# Editing a minibinder against a CO dehydrogenase flavoprotein domain

The binder covers an exposed strand, a neighbouring hydrophobic patch and a polar rim on its target, the CO dehydrogenase flavoprotein C-terminal domain-containing protein from a Pelagibacterales bacterium. All structures and binding effects described here are computed predictions, with nothing measured at the bench.

Target sequence: MFETSLKSGEIIEAIEFEIPQKSNYQKLPNPASRYAVVGVYVAKYKRGVNVAVTGAKSCVYNAKDLAGALSKNFSSSAINNVKITSSGMNSDIHASANYRANMVKTFAQKAVDAC

Starting binder, 94 residues: GDDDDDEVRYIRLPVPPKLLVDGKISAEEAEAYVLEILAIIADFVHTEVDNGDVDDEEEVVEAAKELVEQKGLDVPDESVEELAKLFYKQYKNQ

Structure prediction before any mutation:
């Protein structure tokens, strides 16, 4: 499980995070670039799962609905019915927000299967 | 190989000054930063191995250190090494 190192009365200068027991990264490549249109990193810890998504929004984020479902059942079928909203996702010449939302789920499933 | 992975290990990352507001970072922003670093290094390792640019763990570690330096990321060498080894092992075991 990912956790920050927060201390009362101190300036925060570092983050500590747990090394996952399993993880995998899958991406929809951009043929004109090394940077992915959407990339999904799935990390399983003793007590939960994180799903890091890159390319879909302006910043990398944890797809909490996917992470929650995978925490309960770590399988690609566990997220078949999870809805991924396109709200806040990038839309540009490479891919629409709706397309990116669809690909987040698809590549999360691929990453889970590859763990 | 994986039967002795019961212990929880941690990696420590300095927080880039640009992410601090009054010397603080929110838990959400800290999580986003960590996930970004993980995604960058994981993507790099998968790409290098897929392309045949690296053949073993030592090569992937050295390449990852160069990537981190090239991108100007504030990730200590020991953390880069640990992450690169982790992702390489996971790639090879899939």

The binder's strand pairs with the target's backbone around Ile15 and Phe17. Its first helix crosses target Phe2, Phe17, Tyr41 and Tyr25, while its third helix meets target Ile19, Pro20 and Ser23. Each design edits the running best, initially this starting binder.

Design 1. Changing leucine 20 to methionine leaves predicted affinity about the same. This loop position grazes target Ile12 before and Glu13 afterwards, so neither hydrophobic side chain appears to bury much surface. The starting binder remains the running best.

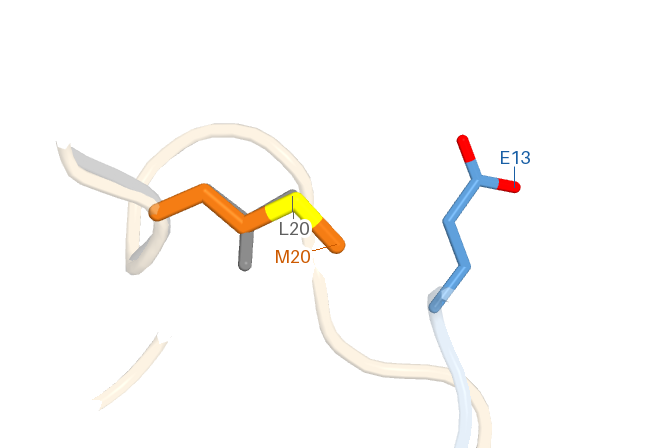
Leucine 20 (gray) to methionine (orange) near target Glu13 (blue), with the old binder laid onto the new pose. The close-ups each come from a single predicted structure, whose polar contacts are dashed; the discussion ignores those that don't recur across predictions.

Design 2. With alanine 30 to tyrosine, valine 75 to glutamate and glutamine 90 to leucine, predicted affinity falls sharply. The binder can no longer be placed reliably, so its new contacts are unknown. A tyrosine may not fit where Ala30 rests against target Ile15, and leucine cannot reproduce Gln90's hydrogen bond to target Ser23. Loop residue Val75 has no consistent contact to lose. No single edit can be blamed, and all are dropped.

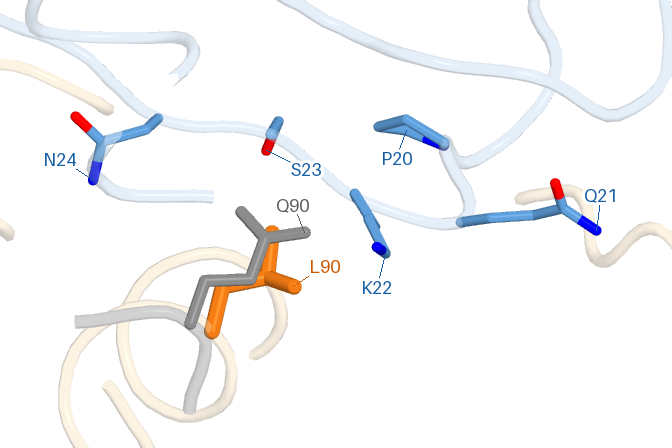
Glutamine 90 to leucine by target Pro20 through Asn24, with the variant laid onto the earlier pose.

Design 3. Isoleucine 25 to tyrosine scores about level with the running best. This loop residue trades contact with target Ile12 for Thr4 and Ile15, while binder Gly23 loses its backbone hydrogen bond to Ile12. The gains and losses may cancel, and the edit is not kept.

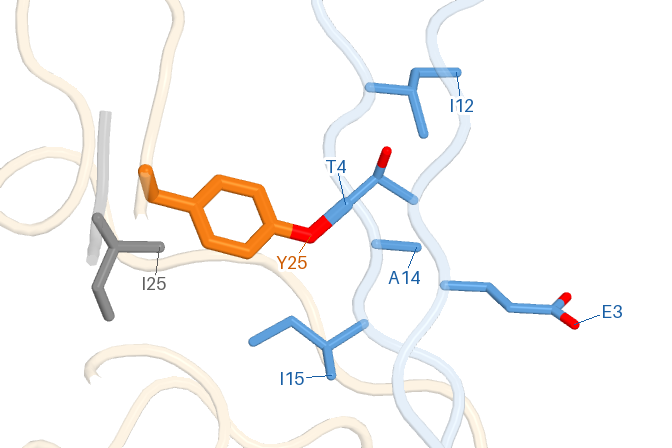
Isoleucine 25 to tyrosine among target Thr4, Ile12 and Ile15.

Design 4. Arginine 12 to tyrosine, alanine 32 to valine and lysine 71 to proline together have little predicted effect. On the strand, Tyr12 still meets target Ala14 but gives up Glu16. The other two positions, in the first and second helices, hardly reach the target in either form, which may explain the tolerance. None is retained.

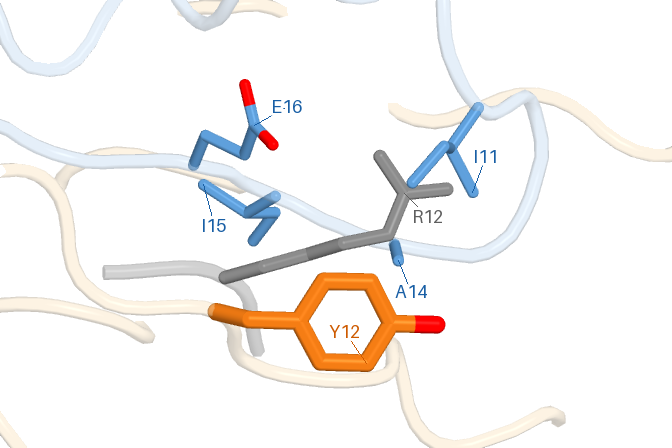
Arginine 12 to tyrosine beside target Ala14 and Glu16.

Design 5. After glutamine 90 to tyrosine, the modelled interaction is about as strong as before. This third-helix position loses its hydrogen bond to target Ser23, and the ring only brushes Asn24 and Ala114. A new salt bridge from binder Glu31 to target Lys64 may help compensate. Glutamine stays.

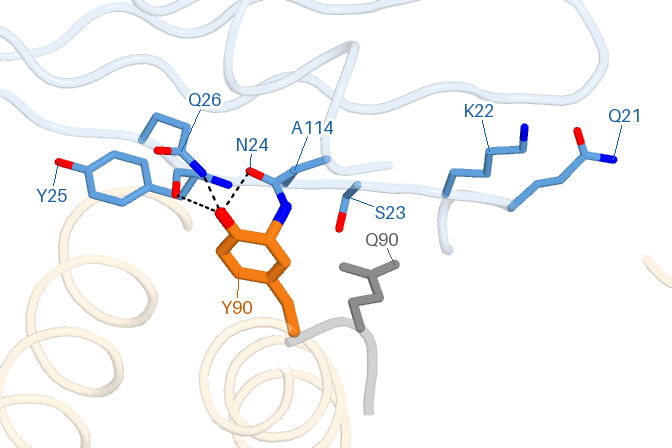
Glutamine 90 to tyrosine near target Ser23, Asn24 and Ala114.

Design 6. Combining arginine 9 to lysine, tyrosine 10 to serine and leucine 38 to tryptophan leaves predicted affinity steady. Lys9 preserves a backbone hydrogen bond to target Ile19. In the first helix, the larger Trp38 keeps target Phe17 and Tyr41, reaches Ile19 and Pro20, and adds a hydrogen bond to Tyr41. Small Ser10, however, surrenders most of the packing along target Glu16 to Glu18, possibly offsetting that gain. The edits are set aside.

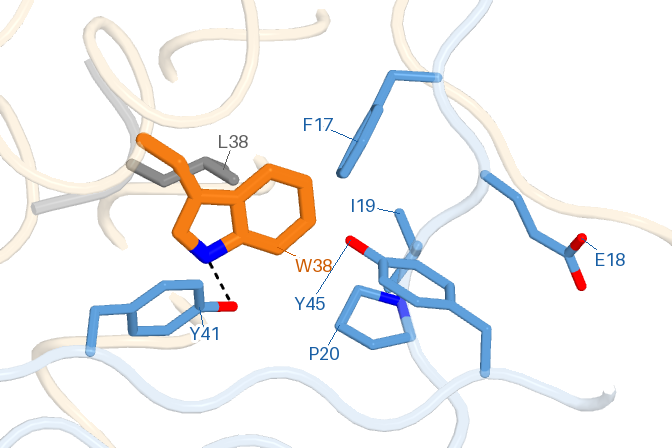
Leucine 38 to tryptophan with target Phe17, Ile19, Pro20 and Tyr41.

Design 7. For tyrosine 10 to isoleucine, valine 15 to lysine and valine 34 to alanine, the predicted effect is negative. Ile10 holds only target Glu16. Lys15 moves to target Ile12, losing valine's backbone bond to Glu13, and Ala34 largely abandons target Phe2, Ile15 and Phe17. Thinner hydrophobic packing and shorter backbone pairing are both plausible causes, and the set is discarded.

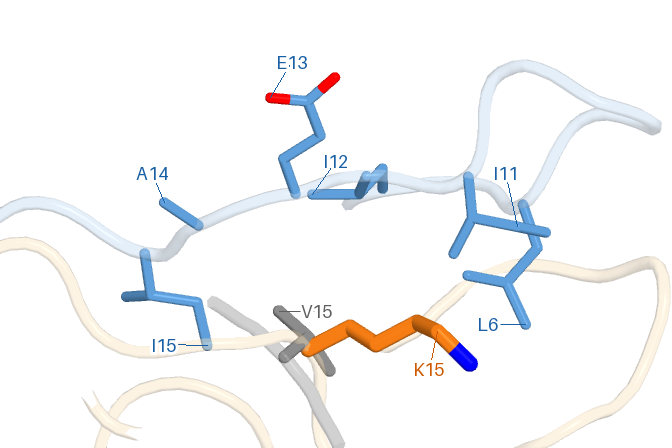
Valine 15 to lysine beside target Ile12 through Ile15.

Design 8. Phenylalanine 44 to tyrosine, histidine 46 to tyrosine and glutamine 90 to tyrosine score on a par with the running best. In the first helix, Tyr44 only skims target Arg34, and Tyr46 lies against target Tyr25 as histidine does. Tyr90 swaps the hydrogen bond to target Ser23 for one to the backbone of Gln21. These look like even trades, and none carries forward.

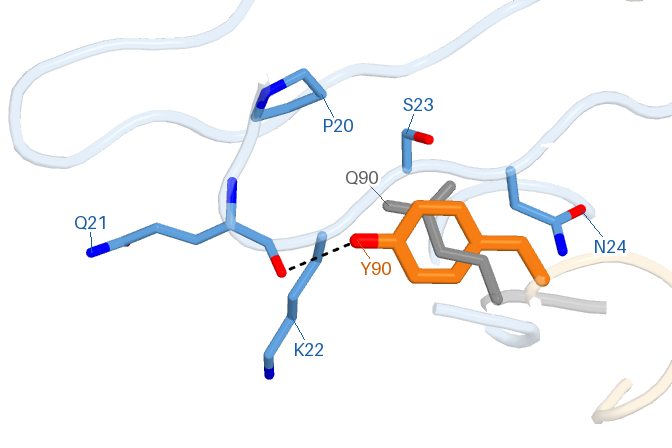
Glutamine 90 to tyrosine alongside target Gln21, Lys22 and Ser23.

Design 9. With arginine 9 to isoleucine, leucine 20 to arginine and alanine 32 to leucine, predicted affinity hardly moves. Ile9 keeps the backbone bond to target Ile19, and Arg20 remains peripheral. The longer Leu32 reaches target Val60 and Tyr61, but neighbouring binder Glu31 lets go of target Asn62, perhaps cancelling the benefit. The starting binder stands.

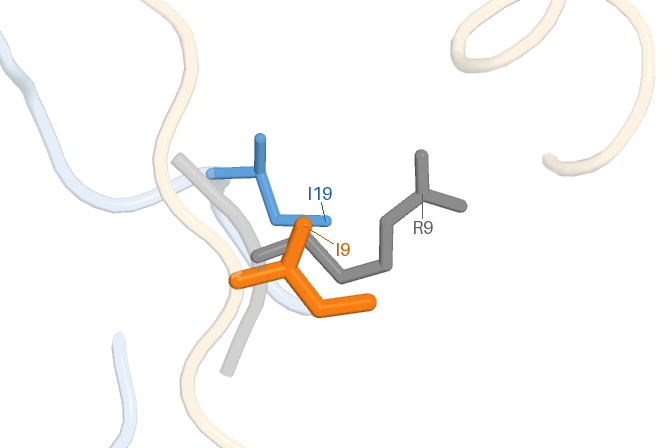
Arginine 9 to isoleucine next to target Ile19.

Design 10. On changing isoleucine 11 to methionine, predicted affinity rises sharply. Both strand residues pair with the backbone of target Phe17 and nestle against Phe17 and Ile19, so their contacts alone do not explain the gain. Flexible, unbranched methionine may fit this patch better and let the binder settle: His46 now meets target Asn24, and Gln94 bonds to the backbone of target Ser23. This becomes the running best.

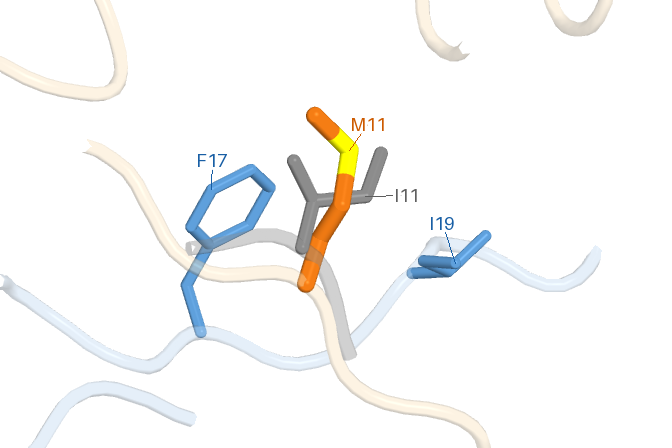
Isoleucine 11 to methionine against target Phe17 and Ile19.

Design 11. Glutamine 90 to glutamate makes the modelled interaction weaker. Hydrogen bonding to target Ser23 survives, but the bond to the backbone of Pro20 and the contact with Lys22 disappear. Unlike glutamine, charged glutamate cannot donate a hydrogen bond to a backbone carbonyl, which may matter in this setting. The running best keeps Gln90.

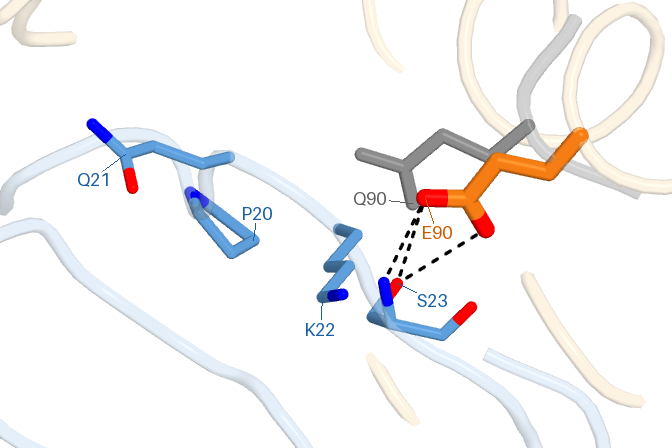
Glutamine 90 to glutamate near target Pro20, Lys22 and Ser23.

Design 12. The predicted effect of valine 8 to glutamate is neutral. This loop residue stays against target Lys46, leaves Glu18 and forms a salt bridge with Arg47. Surface charge pairs compete with water, which could be why this one adds so little. Valine is retained.

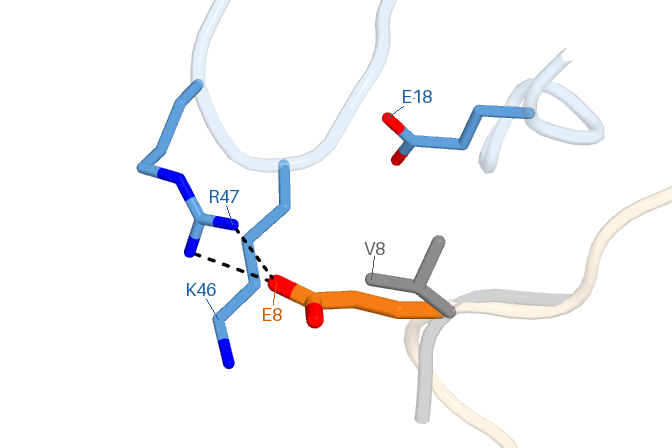
Valine 8 to glutamate with target Glu18, Lys46 and Arg47.

Design 13. With aspartate 43 to glutamate, leucine 86 to lysine and glutamine 90 to glutamate, the modelled interface improves. Position 43, in the first helix, exchanges a salt bridge to target Lys27 for a hydrogen bond to Tyr25. In the third helix, Lys86 preserves leucine's packing against target Ile19 and Pro20 and adds a hydrogen bond to the Pro20 backbone, while Glu90 holds target Ser23. Since Glu90 alone is unfavorable, lysine may be supplying the donor it lacks, though no design isolates this. All three edits join Met11 in the running best.

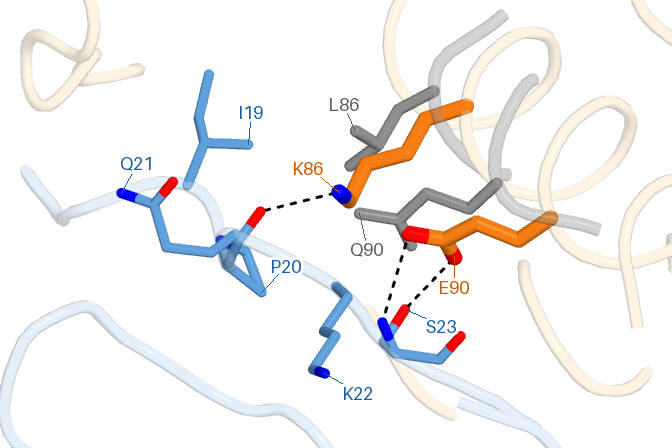
Glutamine 90 to glutamate and leucine 86 to lysine along target Ile19 through Ser23.

Design 14. Phenylalanine 87 to histidine scores below the running best. Either ring reaches from the third helix to target Tyr41, but binder Glu90 now loses touch with target Lys22. Histidine is smaller and more polar, and probably suits this hydrophobic spot less well. Phenylalanine stays.

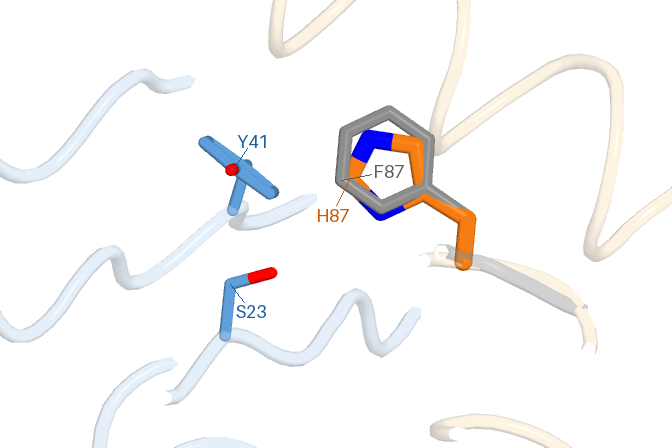
Phenylalanine 87 to histidine beside target Ser23 and Tyr41.

Design 15. Under methionine 11 to isoleucine, lysine 86 to leucine and phenylalanine 87 to histidine, the modelled interface deteriorates badly. Positions 11 and 87 keep their partners, but Leu86 loses both packing and hydrogen bonding with target Pro20. The drop exceeds that for His87 alone, suggesting a further cost from reverting Met11, Lys86 or both. The running best is unchanged.

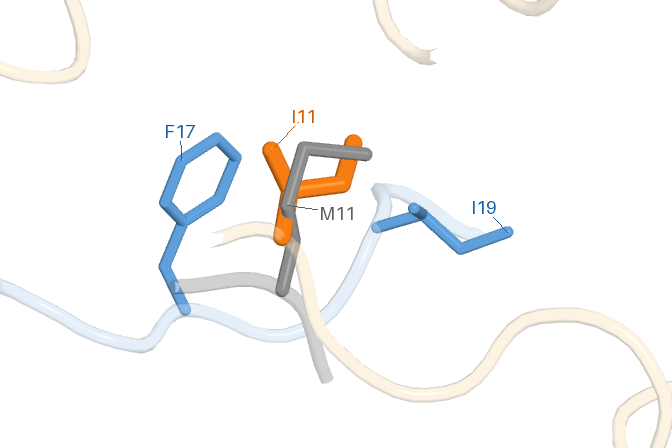
Methionine 11 to isoleucine by target Phe17 and Ile19.

Design 16. Leucine 13 to lysine, valine 34 to isoleucine and alanine 42 to leucine make the modelled interaction much weaker. The binder shifts, and strand position 13 loses its backbone bond to target Ile15 and its contact with Phe17. In the first helix, Ile34 loses target Phe2, and position 42 moves from target Tyr41 to Ser23. A charge beside the hydrophobic patch or crowding under the helix could be responsible. All three are dropped.

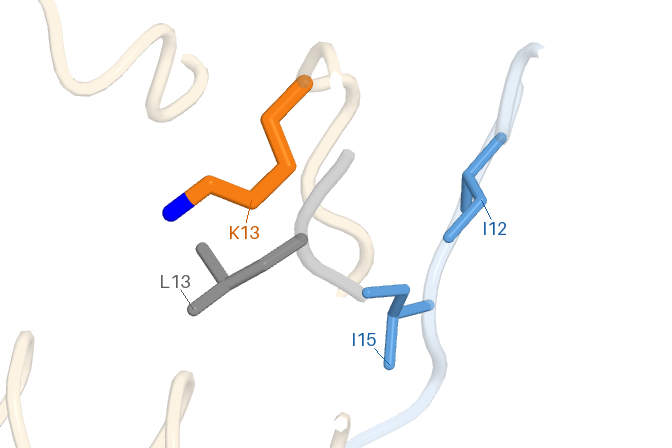
Leucine 13 to lysine near target Ile12 and Ile15, with the old binder laid onto the new pose.

Design 17. Glutamate 31 to glutamine, leucine 35 to asparagine and glutamate 43 to alanine leave predicted affinity much as it is. Along the first helix, position 31 moves from target Phe2 and Asn50 to Met1, while Asn35 replaces much of leucine's packing with hydrogen bonds to target Asn50 and Asn62. Ala43 still touches target Tyr25 without a hydrogen bond, hinting that this bond is dispensable or compensated. The edits are not adopted.

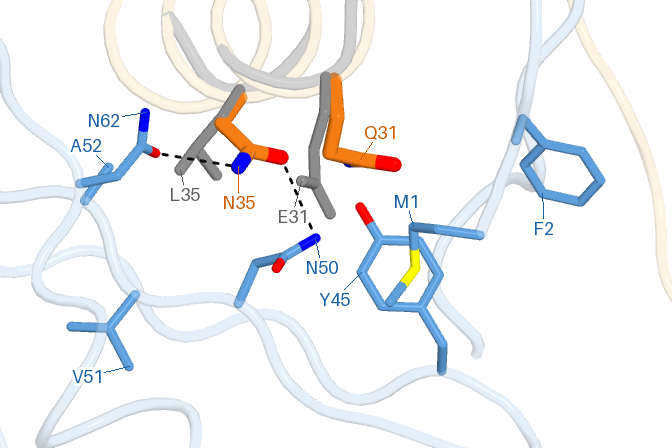
Leucine 35 to asparagine and glutamate 31 to glutamine near target Met1, Phe2, Asn50 and Asn62.

The best overall is design 13, which has a confidently modelled interface and scores far above the start. It carries isoleucine 11 to methionine, aspartate 43 to glutamate, leucine 86 to lysine and glutamine 90 to glutamate.

Final sequence: GDDDDDEVRYMRLPVPPKLLVDGKISAEEAEAYVLEILAIIAEFVHTEVDNGDVDDEEEVVEAAKELVEQKGLDVPDESVEELAKKFYKEYKNQ

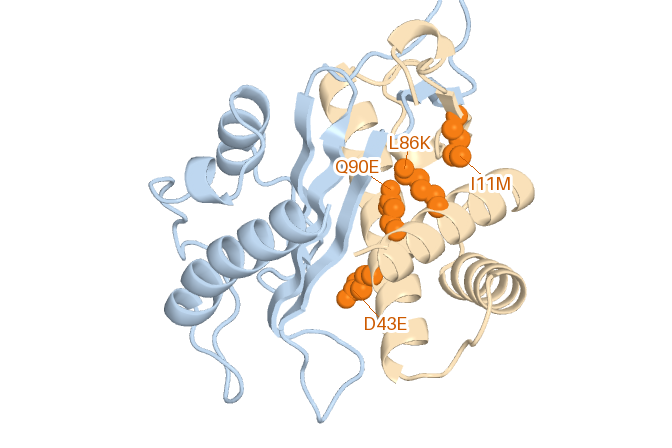
The final complex, with the target pale blue, the binder pale orange and side chains that differ from the start as orange spheres.

For this target, the predictions favor a binder whose positions 9, 11, 13 and 15 pair with the exposed backbone, with hydrophobic side chains covering target Ile15, Phe17, Ile19 and Tyr41. The clearest preferences, each shown by a single edit, are methionine over isoleucine at binder position 11 and phenylalanine over histidine at 87. Combined edits suggest keeping Leu13, Val15 and Val34, along with small residues at 30 and 42.

At the rim, the predictions favor Lys86 together with Glu90, hydrogen bonding to target Pro20 and Ser23 respectively. Binder positions 8, 9, 20, 25 and 32 tolerate the substitutions tried, and extra contacts there bring no evident gain. The changes to avoid are glutamate at 90 on its own and, less certainly because they come in groups, lysine at 13 or 15 and bulky replacements for Ala30 or Ala42.